Q: What is the target?

A: Shikimate kinase from an Actinomycetes bacterium, an enzyme of the pathway leading to aromatic amino acids.

Q: Here are the starting sequences.

Target: MSASSSLVLVGLMGAGKSSVAAELANKASLRHLDTDRMIEASTGASVADLFAAEGEEAFRSLEFVALKEALASKERVVISTGGGIVTHDDARLLLEEHAPVVFLDVSVPVALERIGENAHERPLLGEDPFFSLTVLDRHRRLFYERVADLTMNVDEKSVEEIADQILERVGSSS

Binder, a 67-residue miniprotein: GVHNLSYNLEGFPRQAEKFREFLKKTFGIETKDTPTVAFPLDVDKASEKQIDDFIEFFARNVGFLYQ

Structure prediction before any mutation:
């Protein structure tokens, strides 16, 4: 694992990917790139509108392009990804070839706590957010594990603690 | 046990139609033609294949949109 390689964060919603990426970027003096924001900037449309208009396959293709562009950055960056990026075959292969990919491993109960009261306001999780998030976890977990070079349990840890532990393992293991 | 599930897919009419078709084809469940897809799911009575198919469908077509 090279200290010069960009960091990629994957994981379920509620794992803290964007917050941890921002903290890592701040501590390491790196830029933070988020694949959803990159897609929105390049298309001029929100990710919700893109899903509604173009469907899953088209959106996952945009995610794959965004990931490729982020990894092609001349500078080392910290990349936060959408929770479903690992379900796209080519994106998953790209992640498997990259190091370091960090899986922020959150339990479903903790993920729900971190999403908070907004979980019931998010219509795609439905009226039983625990059931819905459990289904997503079951579907995606093996994909996260397959792409990860480092798995970080995030239960009971602050964003700062997680970022420090990632930097210790990535920066000091060389 | 039986889970009473409800997903408001207003703004996602293609996904709502796919969900209703999937429920009918895989579980024989008829749902109302509304933006909210509501249905009971008895995980104890469903076959292993029906549950696996539900997990795949949901993750790709419904839970996918949350990110």
């Amino acid at each position: 694992m090279s200290a010069s390689s960009s960091l990629v964060l994957v994981g379920l919603m509620g794992a803290g990917k964007s917050s941890v990426a921002a903290e890592l970027a701040n501590k390491a003096s790196l830029r933070h790139l988020d694949t959803d924001r990159m897609i929105e900037a390049s298309t001029g449309a929100s990710v919700a509108d893109l899903f509604a208009a173009e469907g899953e396959e088209a959106f996952r293709s945009l995610e794959f392009v965004a990931l490729k562009e982020a990894l092609a950055s001349k500078e080392r960056v910290v990349i936060s990804t959408g929770g479903g990026i690992v379900t796209h075959d080519d994106a998953r292969l790209l992640l498997e070839e990259h190091a370091p990919v960090v899986f922020l491993d959150v339990s479903v109960p903790v993920a729900l706590e971190r999403i908070g009261e907004n979980a019931h306001e998010r219509p795609l999780l439905g009226e039983d957010p625990f059931f819905s998030l459990t289904v997503l976890d079951r579907h995606r977990r093996l994909f996260y594990e397959r792409v990860a070079d480092l798995t970080m349990n995030v239960d009971e840890k602050s964003v700062e603690e997680i970022a420090d532990q990632i930097l210790e393992r990535v920066g000091s293991s060389s | 046990g039986v889970h009473n599930l409800s997903y408001n897919l207003e703004g996602f009419p293609r996904q709502a139609e796919k969900f209703r078709e999937f429920l009918k084809k895989t579980f024989g469940i008829e749902t109302k033609d509304t933006p909210t897809v509501a249905f009971p799911l008895d995980v104890d009575k469903a076959s292993e294949k029906q549950i696996d198919d539900f997990i795949e469908f949901f993750a790709r077509n419904v839970g996918f949109l949350y990110q």

Where do they meet?

A: The site includes the target's L124 to E127, the helical stretch from F131 to R140, and a patch around F51. All structures and binding effects here are computed estimates that only experiments could confirm.

Q: Does A59->D, in the binder's second helix, strengthen or weaken the complex?

A: It is predicted to strengthen it greatly. Alanine touches only the target's H139. Aspartate hydrogen-bonds to H139, meets L136 and forms a salt bridge with R140, suggesting that this basic patch suits an acid. The variant becomes the parent, the best design so far, on which further mutations are made.

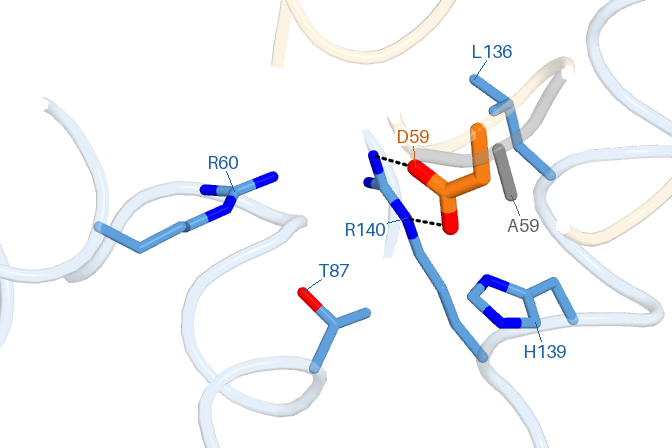
A59->D near the target's H139 and R140, with the old side chain gray, the new one orange and target residues blue. Dashes in these pictures mark polar contacts in a single prediction; some don't hold up in repeat predictions, and the text doesn't count them.

Q: Sort the loop mutation G63->Y into one of three bins: stronger binder, weaker binder, or no change.

A: Much weaker, by prediction. Glycine just grazes the target's L124 and L136, and with tyrosine the binder cannot be placed reliably. The ring may not fit, or the loop may need glycine's flexibility.

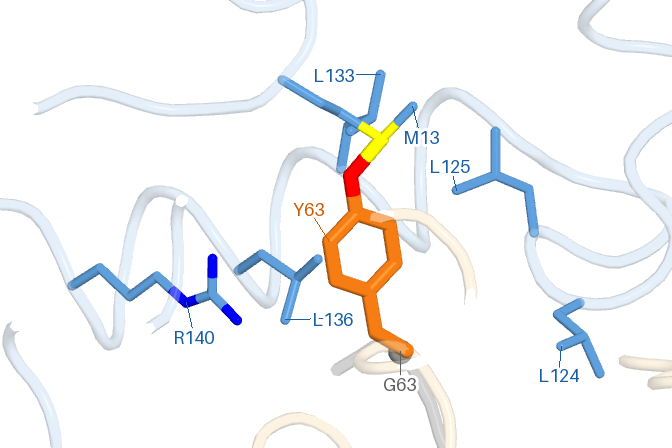
G63->Y with the target's L124, L136 and R140.

Q: Does V62->L, in the second helix, do anything to binding at all?

A: Yes, it strengthens predicted binding, and it is kept. Valine brushes the target's L124, while leucine has no consistent partner, so the benefit may be indirect. Elsewhere, contacts shift both ways, including a new hydrogen bond from binder Q15 to the target's F51 backbone.

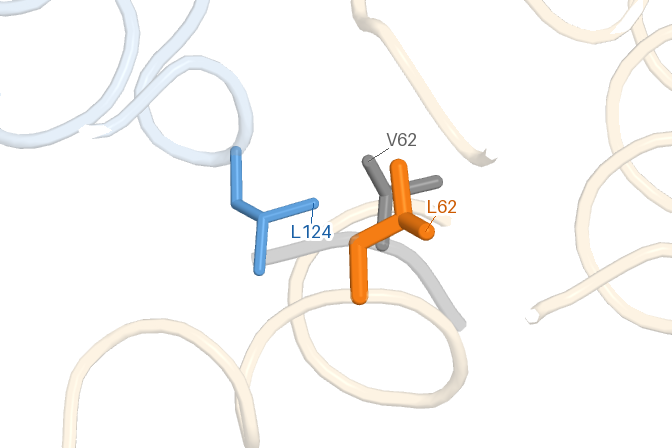
V62->L beside the target's L124.

Q: Is the complex stronger or weaker with H3->Y, in the first strand?

A: Neither, in the prediction. Both rings rest against the target's F131, apparently to similar effect. The parent stays.

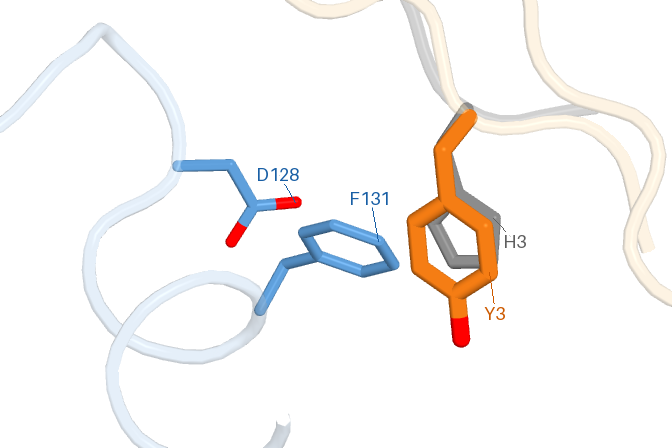
H3->Y near the target's D128 and F131.

Q: Which bin takes H3->Y + L65->Y?

A: Weaker predicted binder. Position 3 still meets the target's F131. In the binder's tail, Y65 adds the target's A48 and F51 to leucine's L124 contact, but binder F12 loses A48 and binder Q67 loses its hydrogen bond to D36. Since H3->Y alone is neutral, Y65 is the likelier cause.

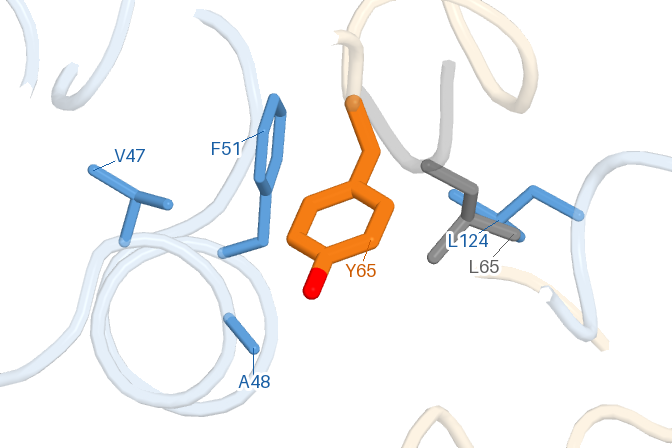
L65->Y among the target's A48, F51 and L124.

Q: Does A46->L + D59->A affect binding?

A: Yes, predicted binding falls sharply. Loop position 46 has no lasting target contact either way. Alanine at 59 gives up the salt bridge to the target's R140 and the hydrogen bond to H139. Undoing the earlier gain probably explains the drop, though L46 may contribute.

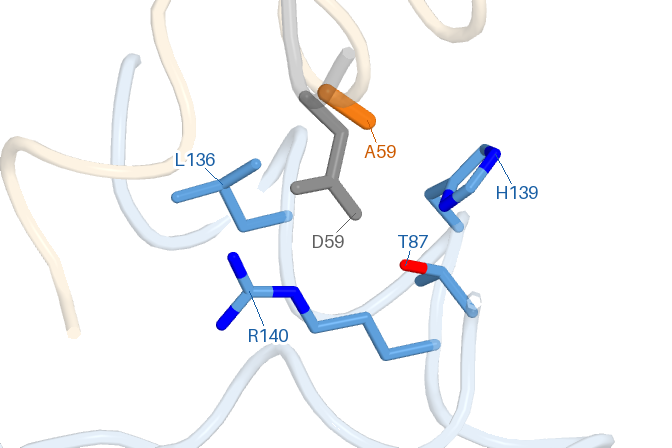
D59->A facing the target's H139 and R140.

Q: Does L65->Y + Y66->E strengthen or weaken the complex?

A: It strengthens the modelled complex, and both mutations join the parent. Y65 now lies against the target's M13, L124 and L125, which Y66 previously covered, while E66 only skims D36 and V47. Replacing Y66 may free that hydrophobic patch for Y65, but Y66->E is not seen alone, so the credit stays with the pair.

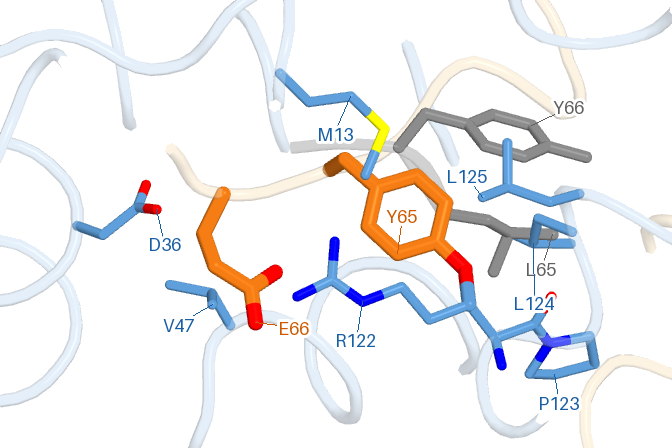
L65->Y + Y66->E near the target's M13, D36, L124 and L125, with the old binder laid onto the new pose.

Q: How would you sort F54->N, in the second helix?

A: As a far weaker predicted binder. Phenylalanine sits against the target's F131, whereas asparagine leaves the binder's placement uncertain. A small polar group is probably a poor substitute for ring-to-ring contact.

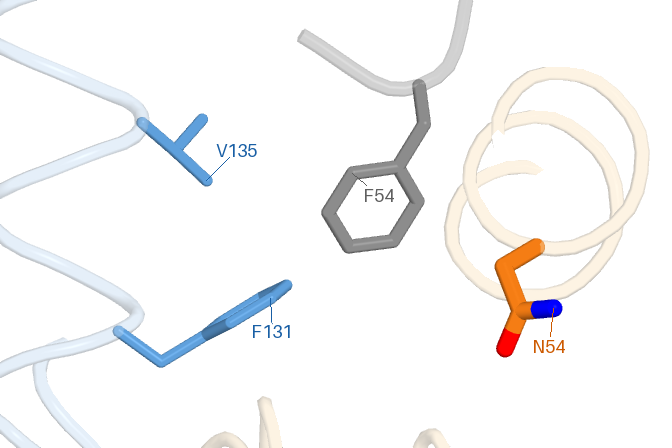
F54->N by the target's F131 and V135, with the variant laid onto the earlier design's pose.

Q: Does its neighbor I55->P make any difference?

A: Yes, it greatly weakens predicted binding. Both residues touch the target's V135, R138 and H139, so the contacts don't explain it. Proline lacks a backbone NH and may distort the helix.

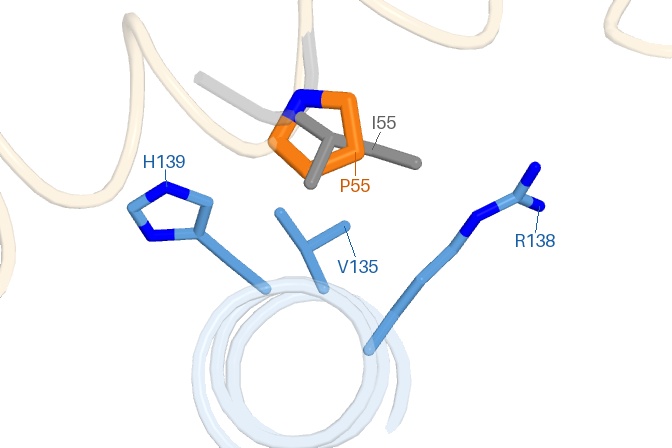
I55->P against the target's V135, R138 and H139.

Q: On the current parent, does H3->Y strengthen or weaken the complex?

A: Again neither, as modelled. The contact with the target's F131 persists. Binder E66 gains a hydrogen bond involving backbone with the target's R122, but also nears the like-charged E40. H3 stays.

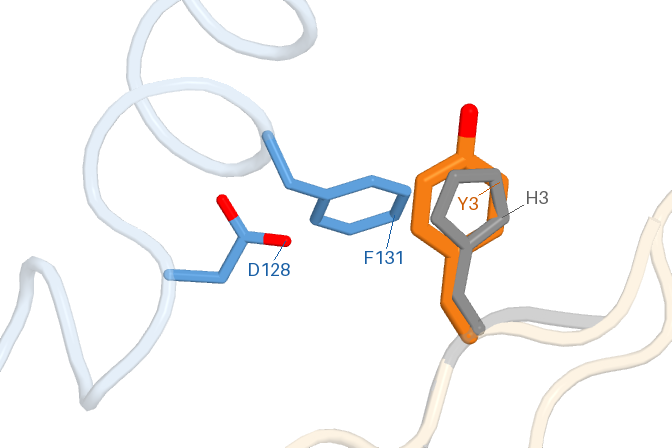
H3->Y on this parent, with the target's D128 and F131.

Q: Stronger, weaker or unchanged for I55->T?

A: Weaker, the prediction says. Threonine keeps the target's V135 and R138 but loses H139, and a new salt bridge from binder D52 to R138 does not make up the difference. Isoleucine's larger nonpolar surface seems to suit this spot.

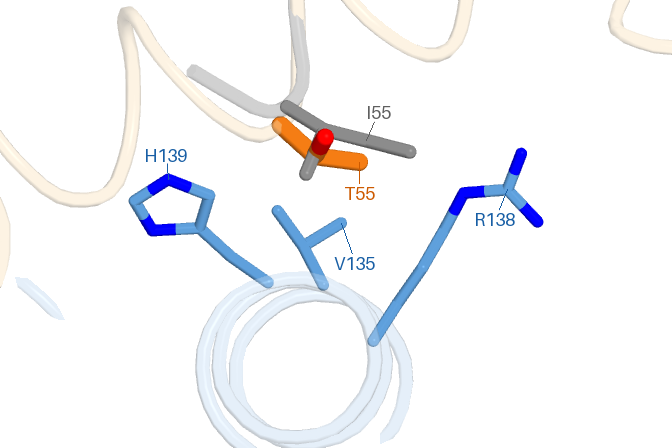
I55->T beside the target's V135, R138 and H139.

Q: Does D59->N do anything to binding?

A: Yes, it is expected to weaken it. Asparagine hydrogen-bonds to the target's R140 and V135 backbone, but the salt bridge and the hydrogen bond to H139 disappear. The two side chains are similar in size, which points to charge mattering.

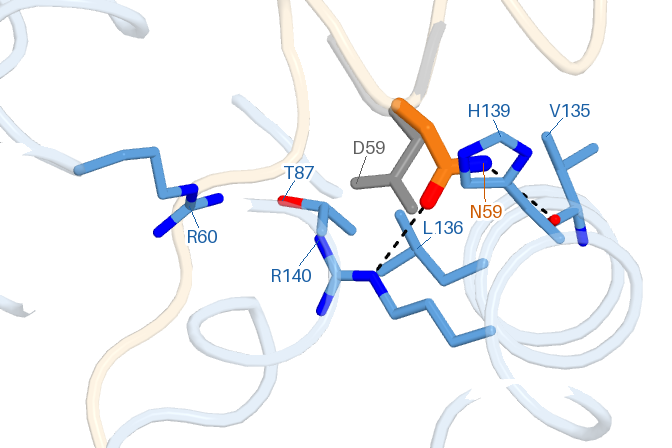
D59->N with the target's V135, H139 and R140.

Q: Does F58->S, also in the second helix, strengthen or weaken the complex?

A: It weakens the predicted complex severely. Phenylalanine covers the target's S132, V135 and L136, and with serine no dependable arrangement emerges. Serine is probably too small and polar for this largely hydrophobic surface.

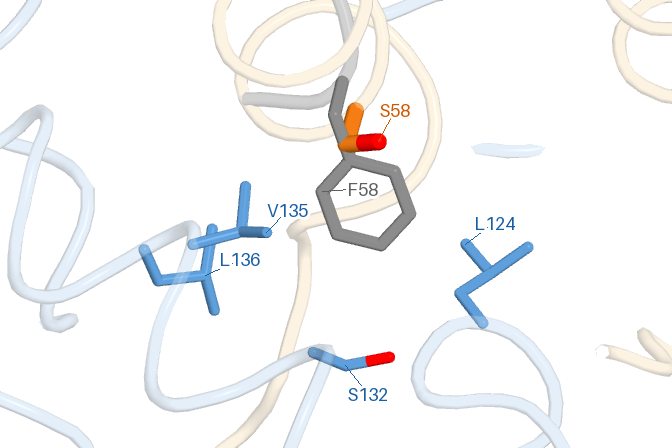
F58->S near the target's S132, V135 and L136.

Q: Into which bin does F54->M go?

A: Much weaker, as computed. Methionine is hydrophobic, yet the binder's position again becomes uncertain. Taken with asparagine, this suggests a need for the flat ring, whether for meeting the target's F131 or for supporting the binder's fold.

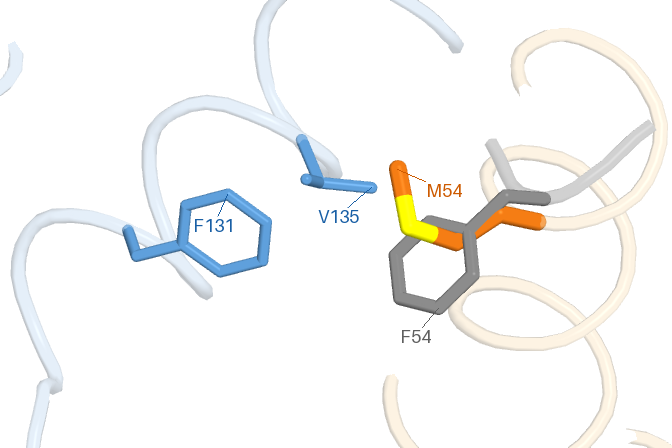
F54->M beside the target's F131 and V135.

Q: Does S6->D, in the first strand, matter at all?

A: Yes, predicted binding is far weaker. The backbone hydrogen bond to the target's E127 survives, but aspartate puts a negative charge beside that glutamate, so repulsion is a likely cause. Binder H3 also loses the target's F131.

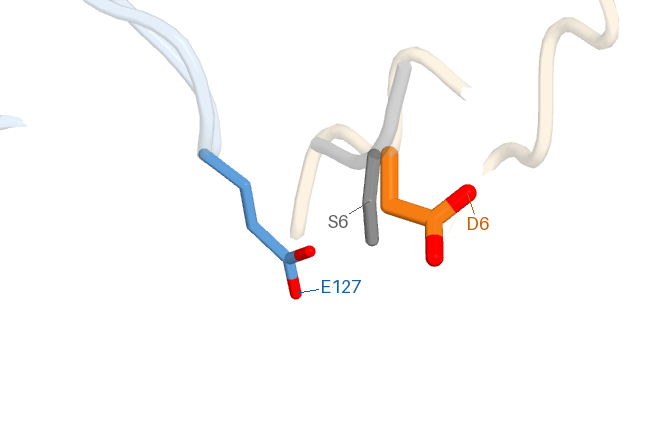
S6->D next to the target's E127.

Q: Does L5->M + F12->M strengthen or weaken the complex?

A: It is predicted to weaken it greatly. Strand residue M5 still meets the target's F131, though binder H3 no longer does. Loop residue M12 keeps the target's A52 and L124 but loses P123. Flexible methionines may fit less snugly, but neither can be blamed separately.

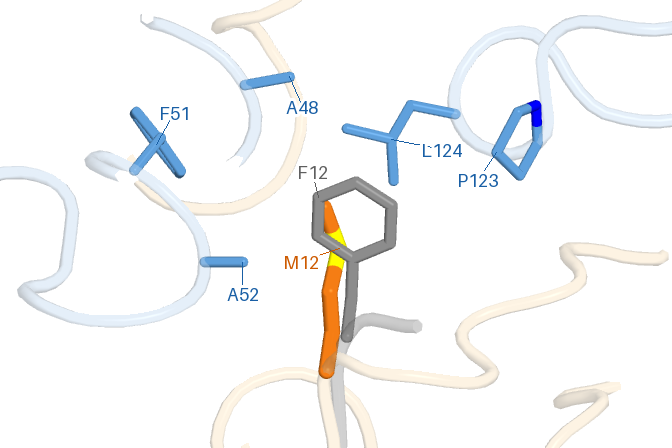
F12->M among the target's A52, P123 and L124.

Q: Where would you sort N8->Q, in the first strand?

A: Under no predicted change. Asparagine hardly reaches the target's P123, while the longer glutamine hydrogen-bonds to E127. That bond may gain little over bonding to water, and N8 is retained.

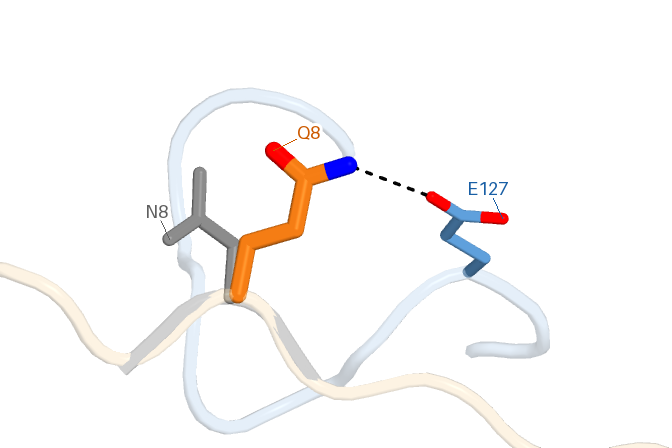
N8->Q near the target's E127.

Q: Does D59->E change binding?

A: Yes, it weakens predicted binding. Glutamate keeps the bonds to the target's H139 and R140 and adds a salt bridge to its R60, but leaves L136 and approaches the target's acidic E56. The extra length seems to place the charge less well.

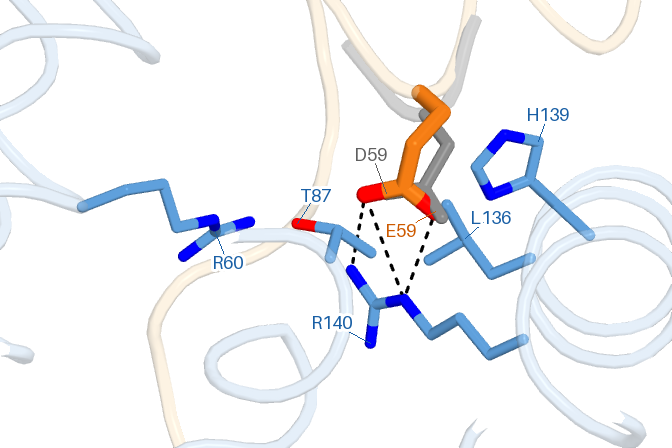
D59->E among the target's R60, H139 and R140.

Q: Which design is best overall?

A: The one with A59->D + V62->L + L65->Y + Y66->E. It is predicted to bind far better than the start, with a confidently modelled interface.

Its sequence is: GVHNLSYNLEGFPRQAEKFREFLKKTFGIETKDTPTVAFPLDVDKASEKQIDDFIEFFDRNLGFYEQ

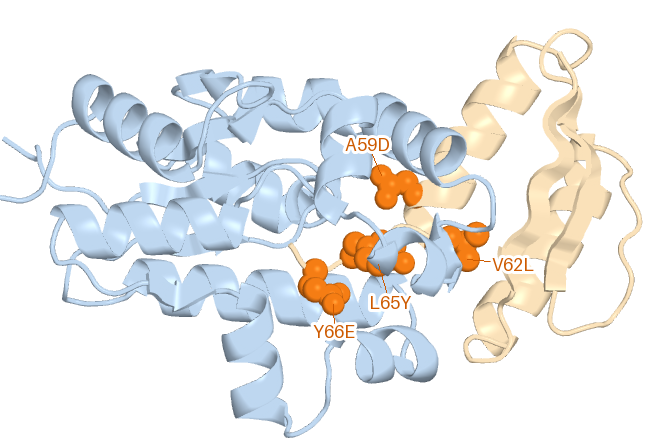
The whole final complex, target pale blue and binder pale orange, with side chains that differ from the start as orange spheres.

Q: What does this target want from a binder?

A: The predictions favor a short acid at binder position 59, facing the target's H139 and R140, with aspartate ahead of alanine, asparagine and glutamate. They favor a hydrophobic helix face, with phenylalanine at 54 against the target's F131, phenylalanine at 58 against V135 and L136, and isoleucine at 55. Leucine is preferred to valine at 62, and Y65 does well on the target's M13, L124 and L125 when paired with E66.

The predictions also favor keeping binder L5 and F12, judged only together, S6, whose backbone pairs with the target's E127, and G63, whose backbone hydrogen-bonds to the target's R60 and R140. Positions 3 and 8 tolerate the similar residues tried. The models argue against an acid at 6, a bulky ring at 63, proline at 55, and small polar side chains on the hydrophobic helix face.